Changing a nanobody against an EthD family reductase

The target is an EthD family reductase from Actinomycetes, possibly one domain of it: MPKIIAMFKFRDDKPYEECREHWKTVHSEVVTRSLPECRRYIQNVGVRVRSKAWEYDGVAELWFDDMDAIRRSFEGSRADELRADELNFADMSSSTWMIVNENEVFPGPGTAGTSA

The starting nanobody, numbered sequentially along its chain: QVQLQESGGGLVQPGGSLRLSCAASGFTISMYDIGWFRQAPGKEREFVAASSPGGRTTNYADSVKGRFTISTDNAKNTVYLQMNSLNSGDTAVYYCAAKSVLTDVELSPENADYWGQGTQVTVSS

Co-folded model of the target and the binder:
């Protein structure tokens, strides 16, 4: 099952908290309706640690059944809607992505214990 | 609906400059190689320039290298071709084309996923 990992900074012309809240609430709804083939969607924000500045503000994880599901998901009017909403919180010049296959070495808490 | 729309063509004197735009809708350019091709009357469509997503790599035909610059603006979902030091050999219809990077196939005239309608560039004395 391929996964997209997307990494980006929030816009620097808006308050950090405004961008963070938009991503967590408004953008979550946009993703839900725009990516019906996405099987799992996780939003990650950096945890502050001493002496380390993160290169990115947000890291998104999106799971799909296969590469064709990814191709279909980022075409058409739904792709336009998703991209338009990303402009509300993300610095698009900072954005990068990669597609990965997971190798689960051992199950984590709250994953394998749920039914299908 | 997927569309590529070229603009910015026109009539220009030798040594002049033009900037072509290719606005995409129905897909995000951040997941596509985007390129420019051109076709002069009676000739085959030829490669001009291409950019990988985010402009990380760019390629140019030898005939335009140093004179043309391809660039991208992800916020506008648009690719540009800045054309400087134009000469009569640059007279052609310029086409924008896109190929998904999610395949192993590189952008070429034979396997582009999408084409624009073209914009005319005419260099005349």
């Amino acid at each position: 099952m391929p996964k997209i990992i997307a990494m980006f900074k929030f816009r620097d012309d808006k308050p950090y908290e405004e961008c963070r809240e938009h991503w967590k609430t408004v953008h979550s709804e946009v993703v839900t309706r725009s990516l019906p083939e996405c099987r799992r969607y996780i939003q990650n924000v950096g945890v502050r640690v001493r002496s380390k500045a993160w290169e990115y503000d947000g890291v998104a994880e999106l799971w799909f059944d296969d590469m064709d599901a990814i191709r279909r998901s980022f075409e058409g009017s739904r792709a336009d809607e998703l991209r338009a909403d990303e402009l509300n919180f993300a610095d698009m010049s900072s954005s990068t992505w990669m597609i990965v296959n997971e190798n689960e070495v051992f199950p984590g808490p709250g994953t394998a214990g749920t039914s299908a | 609906q997927v569309q590529l729309q070229e603009s910015g063509g026109g009539l220009v004197q030798p040594g002049g400059s033009l900037r072509l735009s290719c606005a995409a809708s129905g897909f995000t350019i951040s997941m596509y190689d985007i390129g420019w091709f051109r076709q002069a009357p009676g000739k085959e469509r030829e490669f001009v320039a291409a950019s990988s997503p985010g402009g990380r790599t760019t390629n140019y035909a030898d005939s335009v290298k140093g004179r043309f610059t391809i660039s991208t603006d992800n916020a506008k979902n648009t690719v540009y071709l800045q054309m400087n030091s134009l000469n009569s050999g640059d007279t052609a219809v310029y086409y924008c084309a896109a190929k998904s990077v999610l395949t192993d196939v590189e952008l070429s005239p034979e396997n582009a996923d999408y084409w624009g309608q073209g914009t005319q560039v005419t260099v005349s004395s």

Every structure and binding effect described here is predicted, and nothing has been measured.

We begin with G26I and Y32W, both in the binder's CDR1. In the parent, our best design so far, G26 uses its backbone to hydrogen-bond with the target's G76 and D80, while Y32 hydrogen-bonds to the target's E75. The variant ranks far worse, and the prediction finds no reliable way to dock it. A branched residue may strain the glycine's backbone, or tryptophan may be too large beside E75.

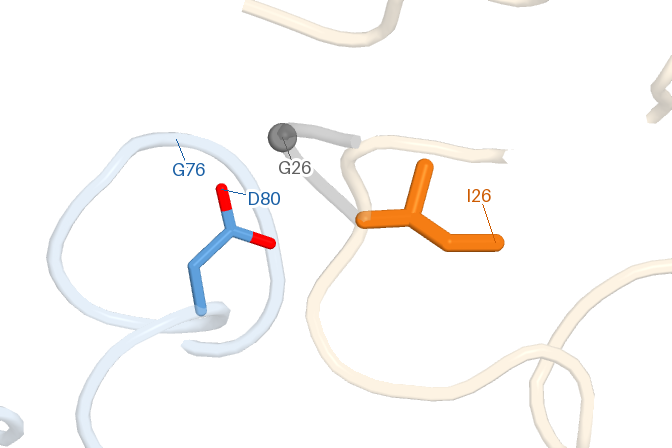
G26I near the target's G76 and D80, overlaid on the parent's pose, with the old side chain gray, the new one orange and target residues blue. The close-ups each come from a single predicted structure, whose polar contacts are dashed; only those that persist from model to model count as bonds in the text.

Staying in CDR1, we take F27L with M31K. The binder's F27 only grazes the target's F74, E75, G76 and D80, whereas M31 rests against its F74 and W97. This is a large predicted loss, with no dependable pose. Putting a charge against two aromatic rings is plausibly costly, although F27 may also support the loop's shape.

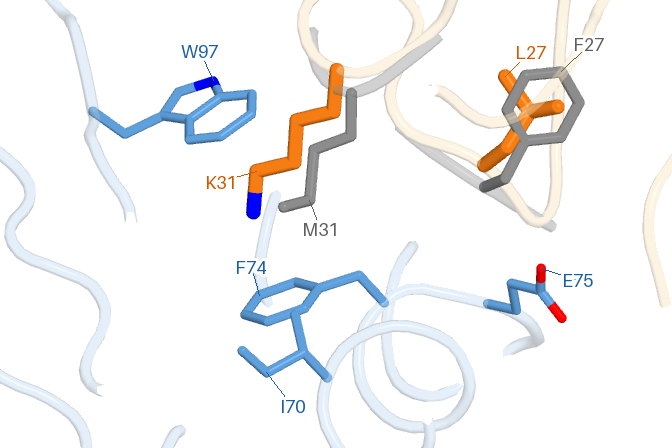
M31K and F27L overlaid on the parent's pose, with the target's I70, F74, E75 and W97.

Next, F27Y adds a hydroxyl to that lightly touching ring, and S30K replaces a serine whose backbone hydrogen-bonds to the target's W97. The variant ranks far lower and its placement is uncertain. Lysine could in principle make the same backbone bond, so the contacts leave this unexplained.

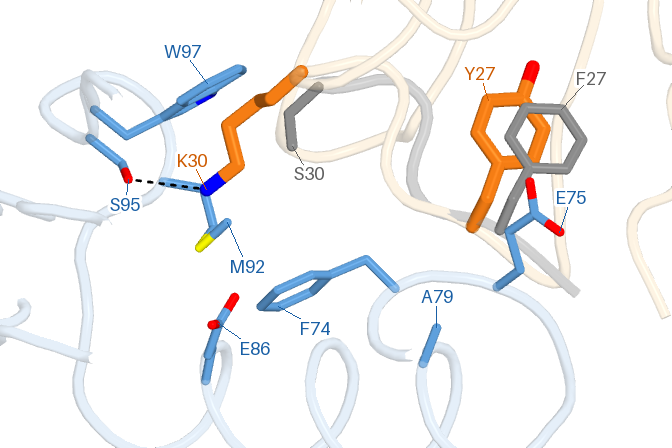
F27Y and S30K among target residues including F74, E75 and W97.

With G26F and Y32I, we return to the binder residues that hydrogen-bond with the target's G76, D80 and E75. We get what is expected to be a much weaker binder, again without a credible pose. A bulky ring at 26 or a missing ring at 32 could be responsible.

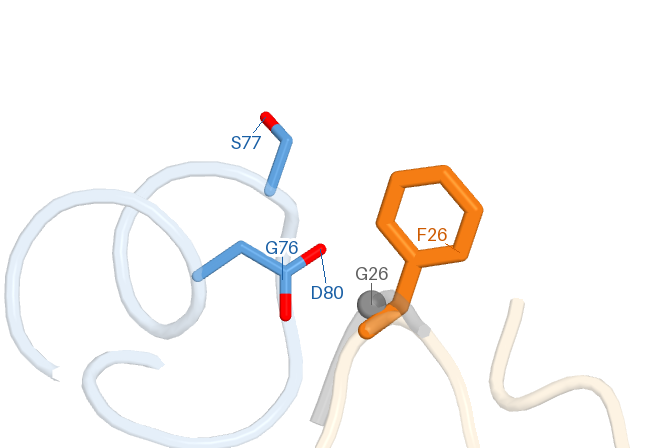
G26F beside the target's G76, S77 and D80.

Now consider G26E alone, at the glycine bonded to the target's G76 and D80. The ranking is essentially unchanged, and we keep the parent. Glutamate preserves both backbone bonds and leans on the target's G76 and S77, but brings a negative charge close to D80. Packing and repulsion may cancel. Evidently this position need not be glycine.

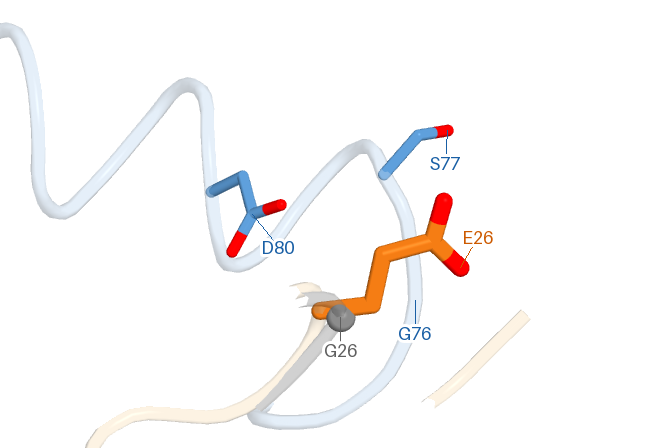
G26E with the target's G76, S77 and D80.

G26V changes the same backbone-bonding glycine, together with T103N at a CDR3 residue that has no lasting target contact. The modelled interaction gets much weaker, and no convincing complex emerges. Three variants with hydrophobic residues at 26 have now fared badly, which suggests a poor match for this polar spot, though each carries another change.

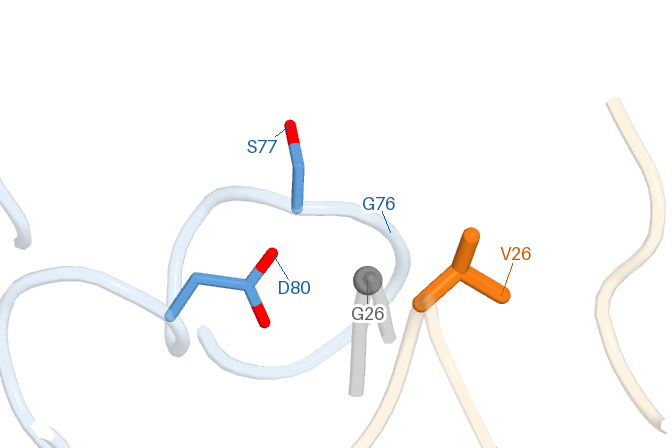
G26V near the target's G76, S77 and D80.

We move to R56K and Y114I. The binder's R56, in CDR2, makes no consistent contact, while Y114, in CDR3, hydrogen-bonds to the target's E75. The pair ranks far worse and cannot be placed with confidence. Isoleucine's side chain cannot make that bond, making it the likelier cause.

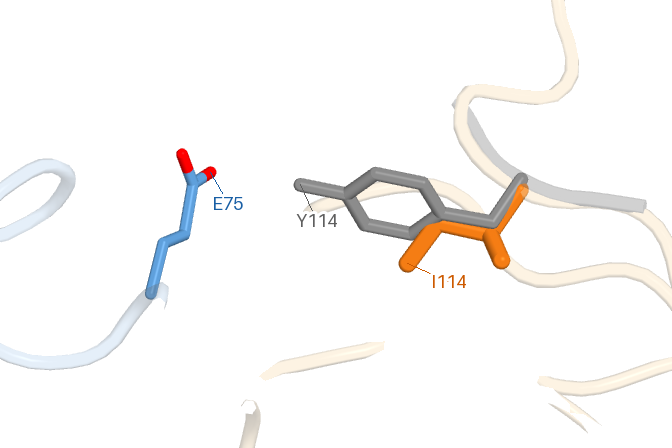
Y114I beside the target's E75.

R56Q alters the same non-contacting arginine, and L102W enlarges a CDR3 leucine nestled against M67, I70 and R71 on a target helix. The result is a large predicted loss, with the binding pose unresolved. Tryptophan may overfill the space that leucine occupies.

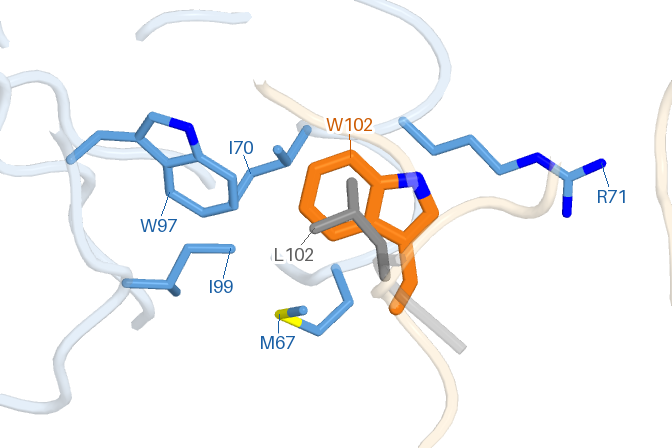
L102W with the target's M67, I70, R71, W97 and I99.

Then come Y32F, removing the hydroxyl from the tyrosine bonded to the target's E75, and L102F, putting a ring where leucine meets that helix. This variant ranks far lower, with no trustworthy pose. Either the lost bond or the added bulk might explain it.

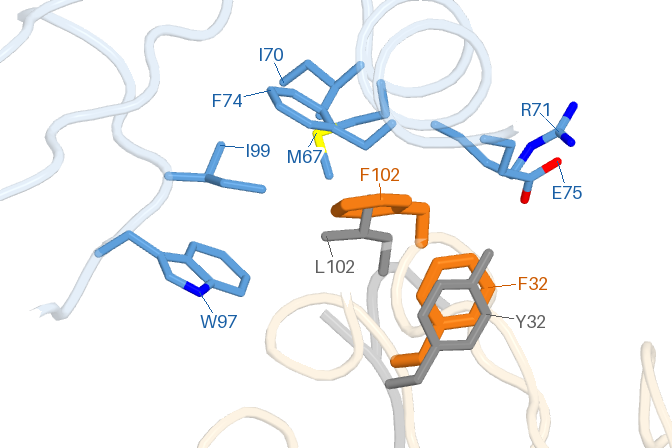
L102F and Y32F among target residues including M67, I70, R71 and E75.

L102Q offers the target's M67, I70 and R71 a polar side chain in place of leucine, while T103A trims its non-contacting neighbor. A much weaker binder is predicted, and its docking is uncertain. An amide probably suits this largely greasy patch poorly.

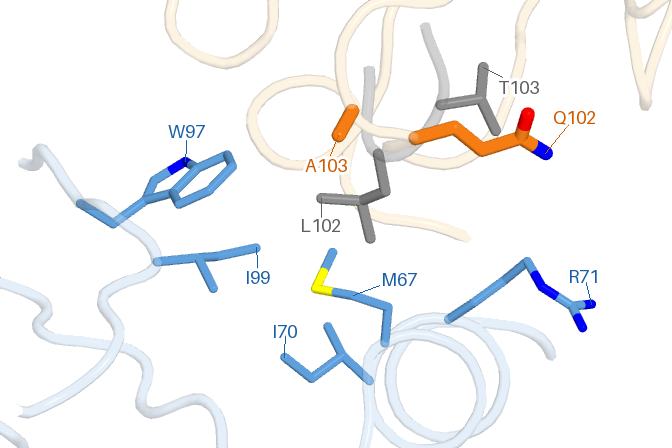
L102Q and T103A, with the target's M67, I70, R71, W97 and I99.

Here is Y32F by itself, changing the residue that hydrogen-bonds to the target's E75. The modelled interaction gets stronger, and this becomes the parent. F32 now packs against E75, so the hydroxyl is dispensable, perhaps because its bond barely repays the cost of shedding water. This also points to L102F as the trouble in the earlier pairing.

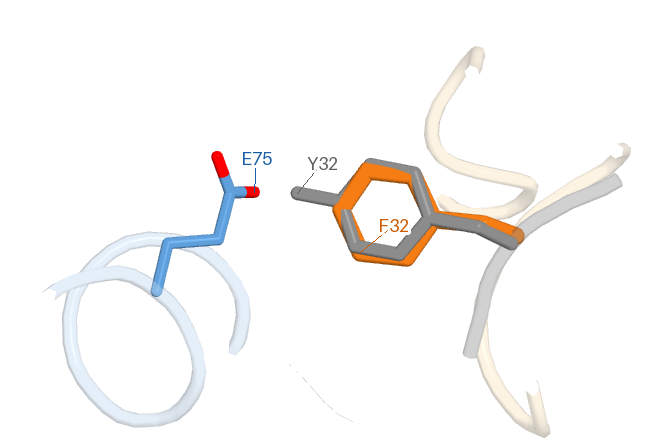
Y32F next to the target's E75.

On this parent we make V101A and D113E, both in CDR3. V101 lies against the target's W97, and D113 forms a salt bridge with its R71. The variant ranks far worse. A101 no longer holds a contact, and E113 loses the bridge and sits near the target's E75, a like charge. Both effects could contribute.

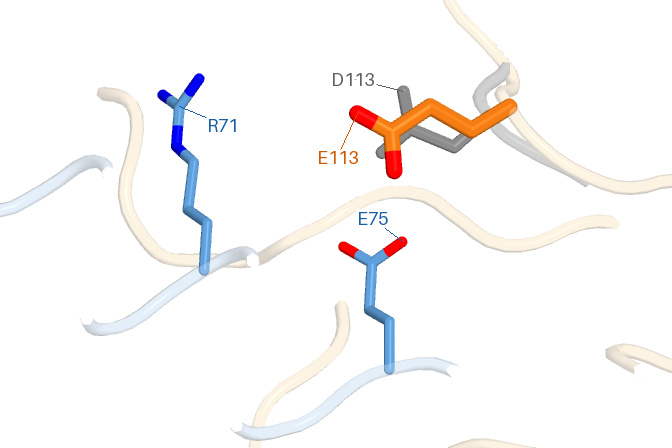
D113E with the target's R71 and E75.

Now take T28Y in CDR1 with G54H in CDR2. T28 just brushes the target's F74 and R83, and G54 has no stable contact. We see a predicted gain, and both changes carry forward. Y28 packs against the target's F74, L82, R83 and E86, and hydrogen-bonds to E86 and the backbone of R83. H54 adds a hydrogen bond to the backbone of the target's S95. Tyrosine seems well suited to a site needing both a broad surface and a polar tip, though we cannot divide the credit.

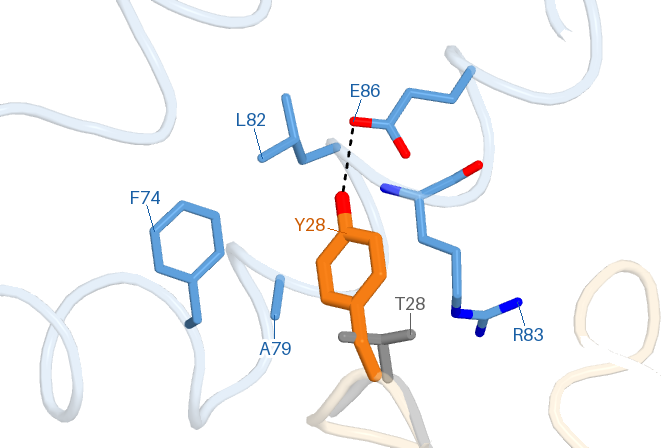
T28Y with the target's F74, A79, L82, R83 and E86.

G26K revisits the glycine bonded to the target's G76 and D80, and H54A removes the histidine that reaches its S95. This variant ranks higher and becomes the parent. K26 retains both backbone bonds and adds packing on G76. A54 makes no regular contact, and a hydrogen bond that the parent has between binder R56 and target T96 also disappears, so these CDR2 bonds look expendable. Lysine may be more comfortable than glutamate near the acidic D80, but no salt bridge appears, and its effect is not isolated.

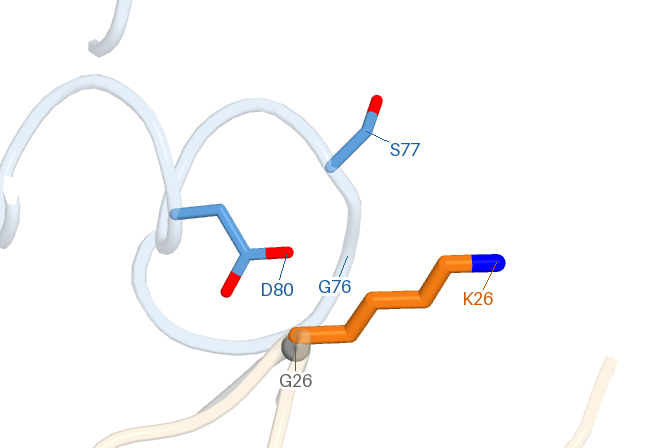
G26K beside the target's G76, S77 and D80.

We turn to Y28L and D113T. In this parent, Y28 touches the target's F74, A79, R83 and E86, hydrogen-bonding to the latter two, and D113 pairs with its R71. The modelled interaction gets much weaker. L28 keeps only packing on R83, and T113 loses steady contact. The binder's framework A75 picks up the target's R83 and M92, and its Y114 packs on E75, but these apparently cannot replace what is lost.

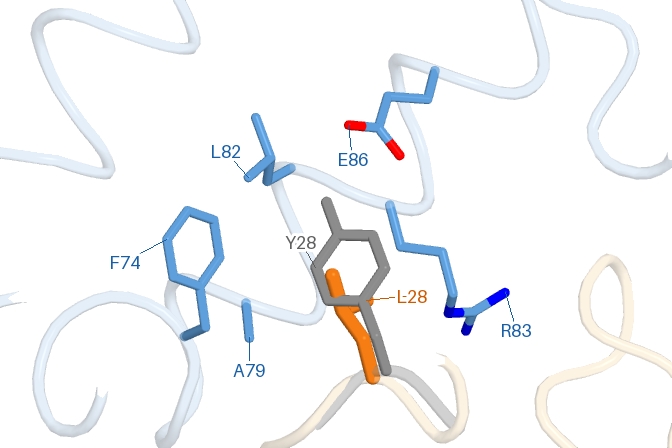
Y28L with the target's F74, A79, L82, R83 and E86.

D113E on its own lengthens the acid that pairs with the target's R71. It ranks worse, so the parent stays. The salt bridge survives, and the binder's K26 even gains contact with the target's S77, so the contacts do not explain the loss. Perhaps the shorter aspartate holds the bridge with less flexibility.

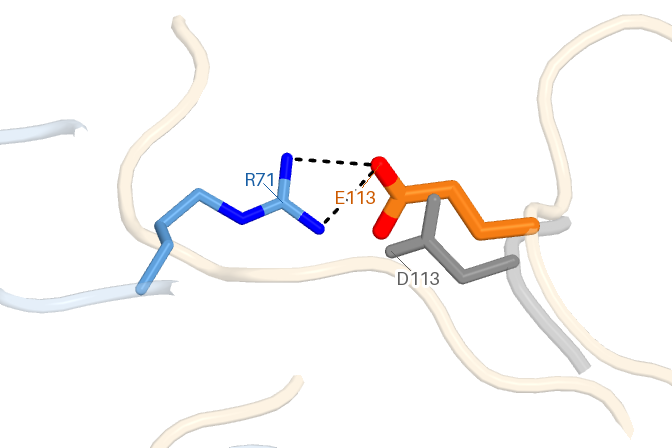
D113E beside the target's R71.

The best design overall therefore carries G26K, T28Y, Y32F and G54A. It ranks far better than the start, and its interface is predicted with confidence.

Its sequence is: QVQLQESGGGLVQPGGSLRLSCAASKFYISMFDIGWFRQAPGKEREFVAASSPAGRTTNYADSVKGRFTISTDNAKNTVYLQMNSLNSGDTAVYYCAAKSVLTDVELSPENADYWGQGTQVTVSS

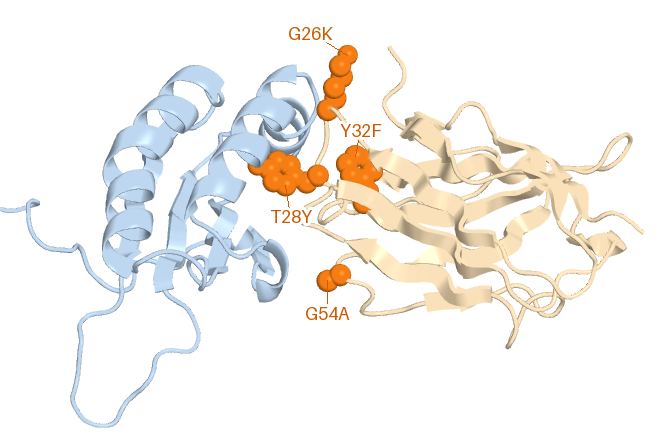
The whole final complex, with the target pale blue, the binder pale orange and side chains that differ from the start as orange spheres.

So what does this target want? The predictions favor an interface carried by CDR1 and CDR3. In CDR1, they favor tyrosine at 28, covering the target's F74 and R83 and bonding to E86, and phenylalanine at 32 against E75. Binder positions 26 and 30 supply backbone hydrogen bonds, and 26 accommodates a long, polar side chain, with lysine in the best design. Position 54 needs no contact of its own.

The modelled hydrophobic contacts come from the binder's M31 on F74 and W97, V101 on W97, and L102 on M67, I70 and R71, all worth keeping at their present size. The predictions also prefer aspartate to glutamate at 113, opposite the target's R71, and retain tyrosine at 114 for E75.

They argue against hydrophobic residues at 26, smaller ones at 28 or 101, lysine at 30 or 31, nonaromatic or larger residues at 32, and aromatic or polar ones at 102. These warnings come from paired changes, so treat them as leads, with the case against phenylalanine at 102 the best supported.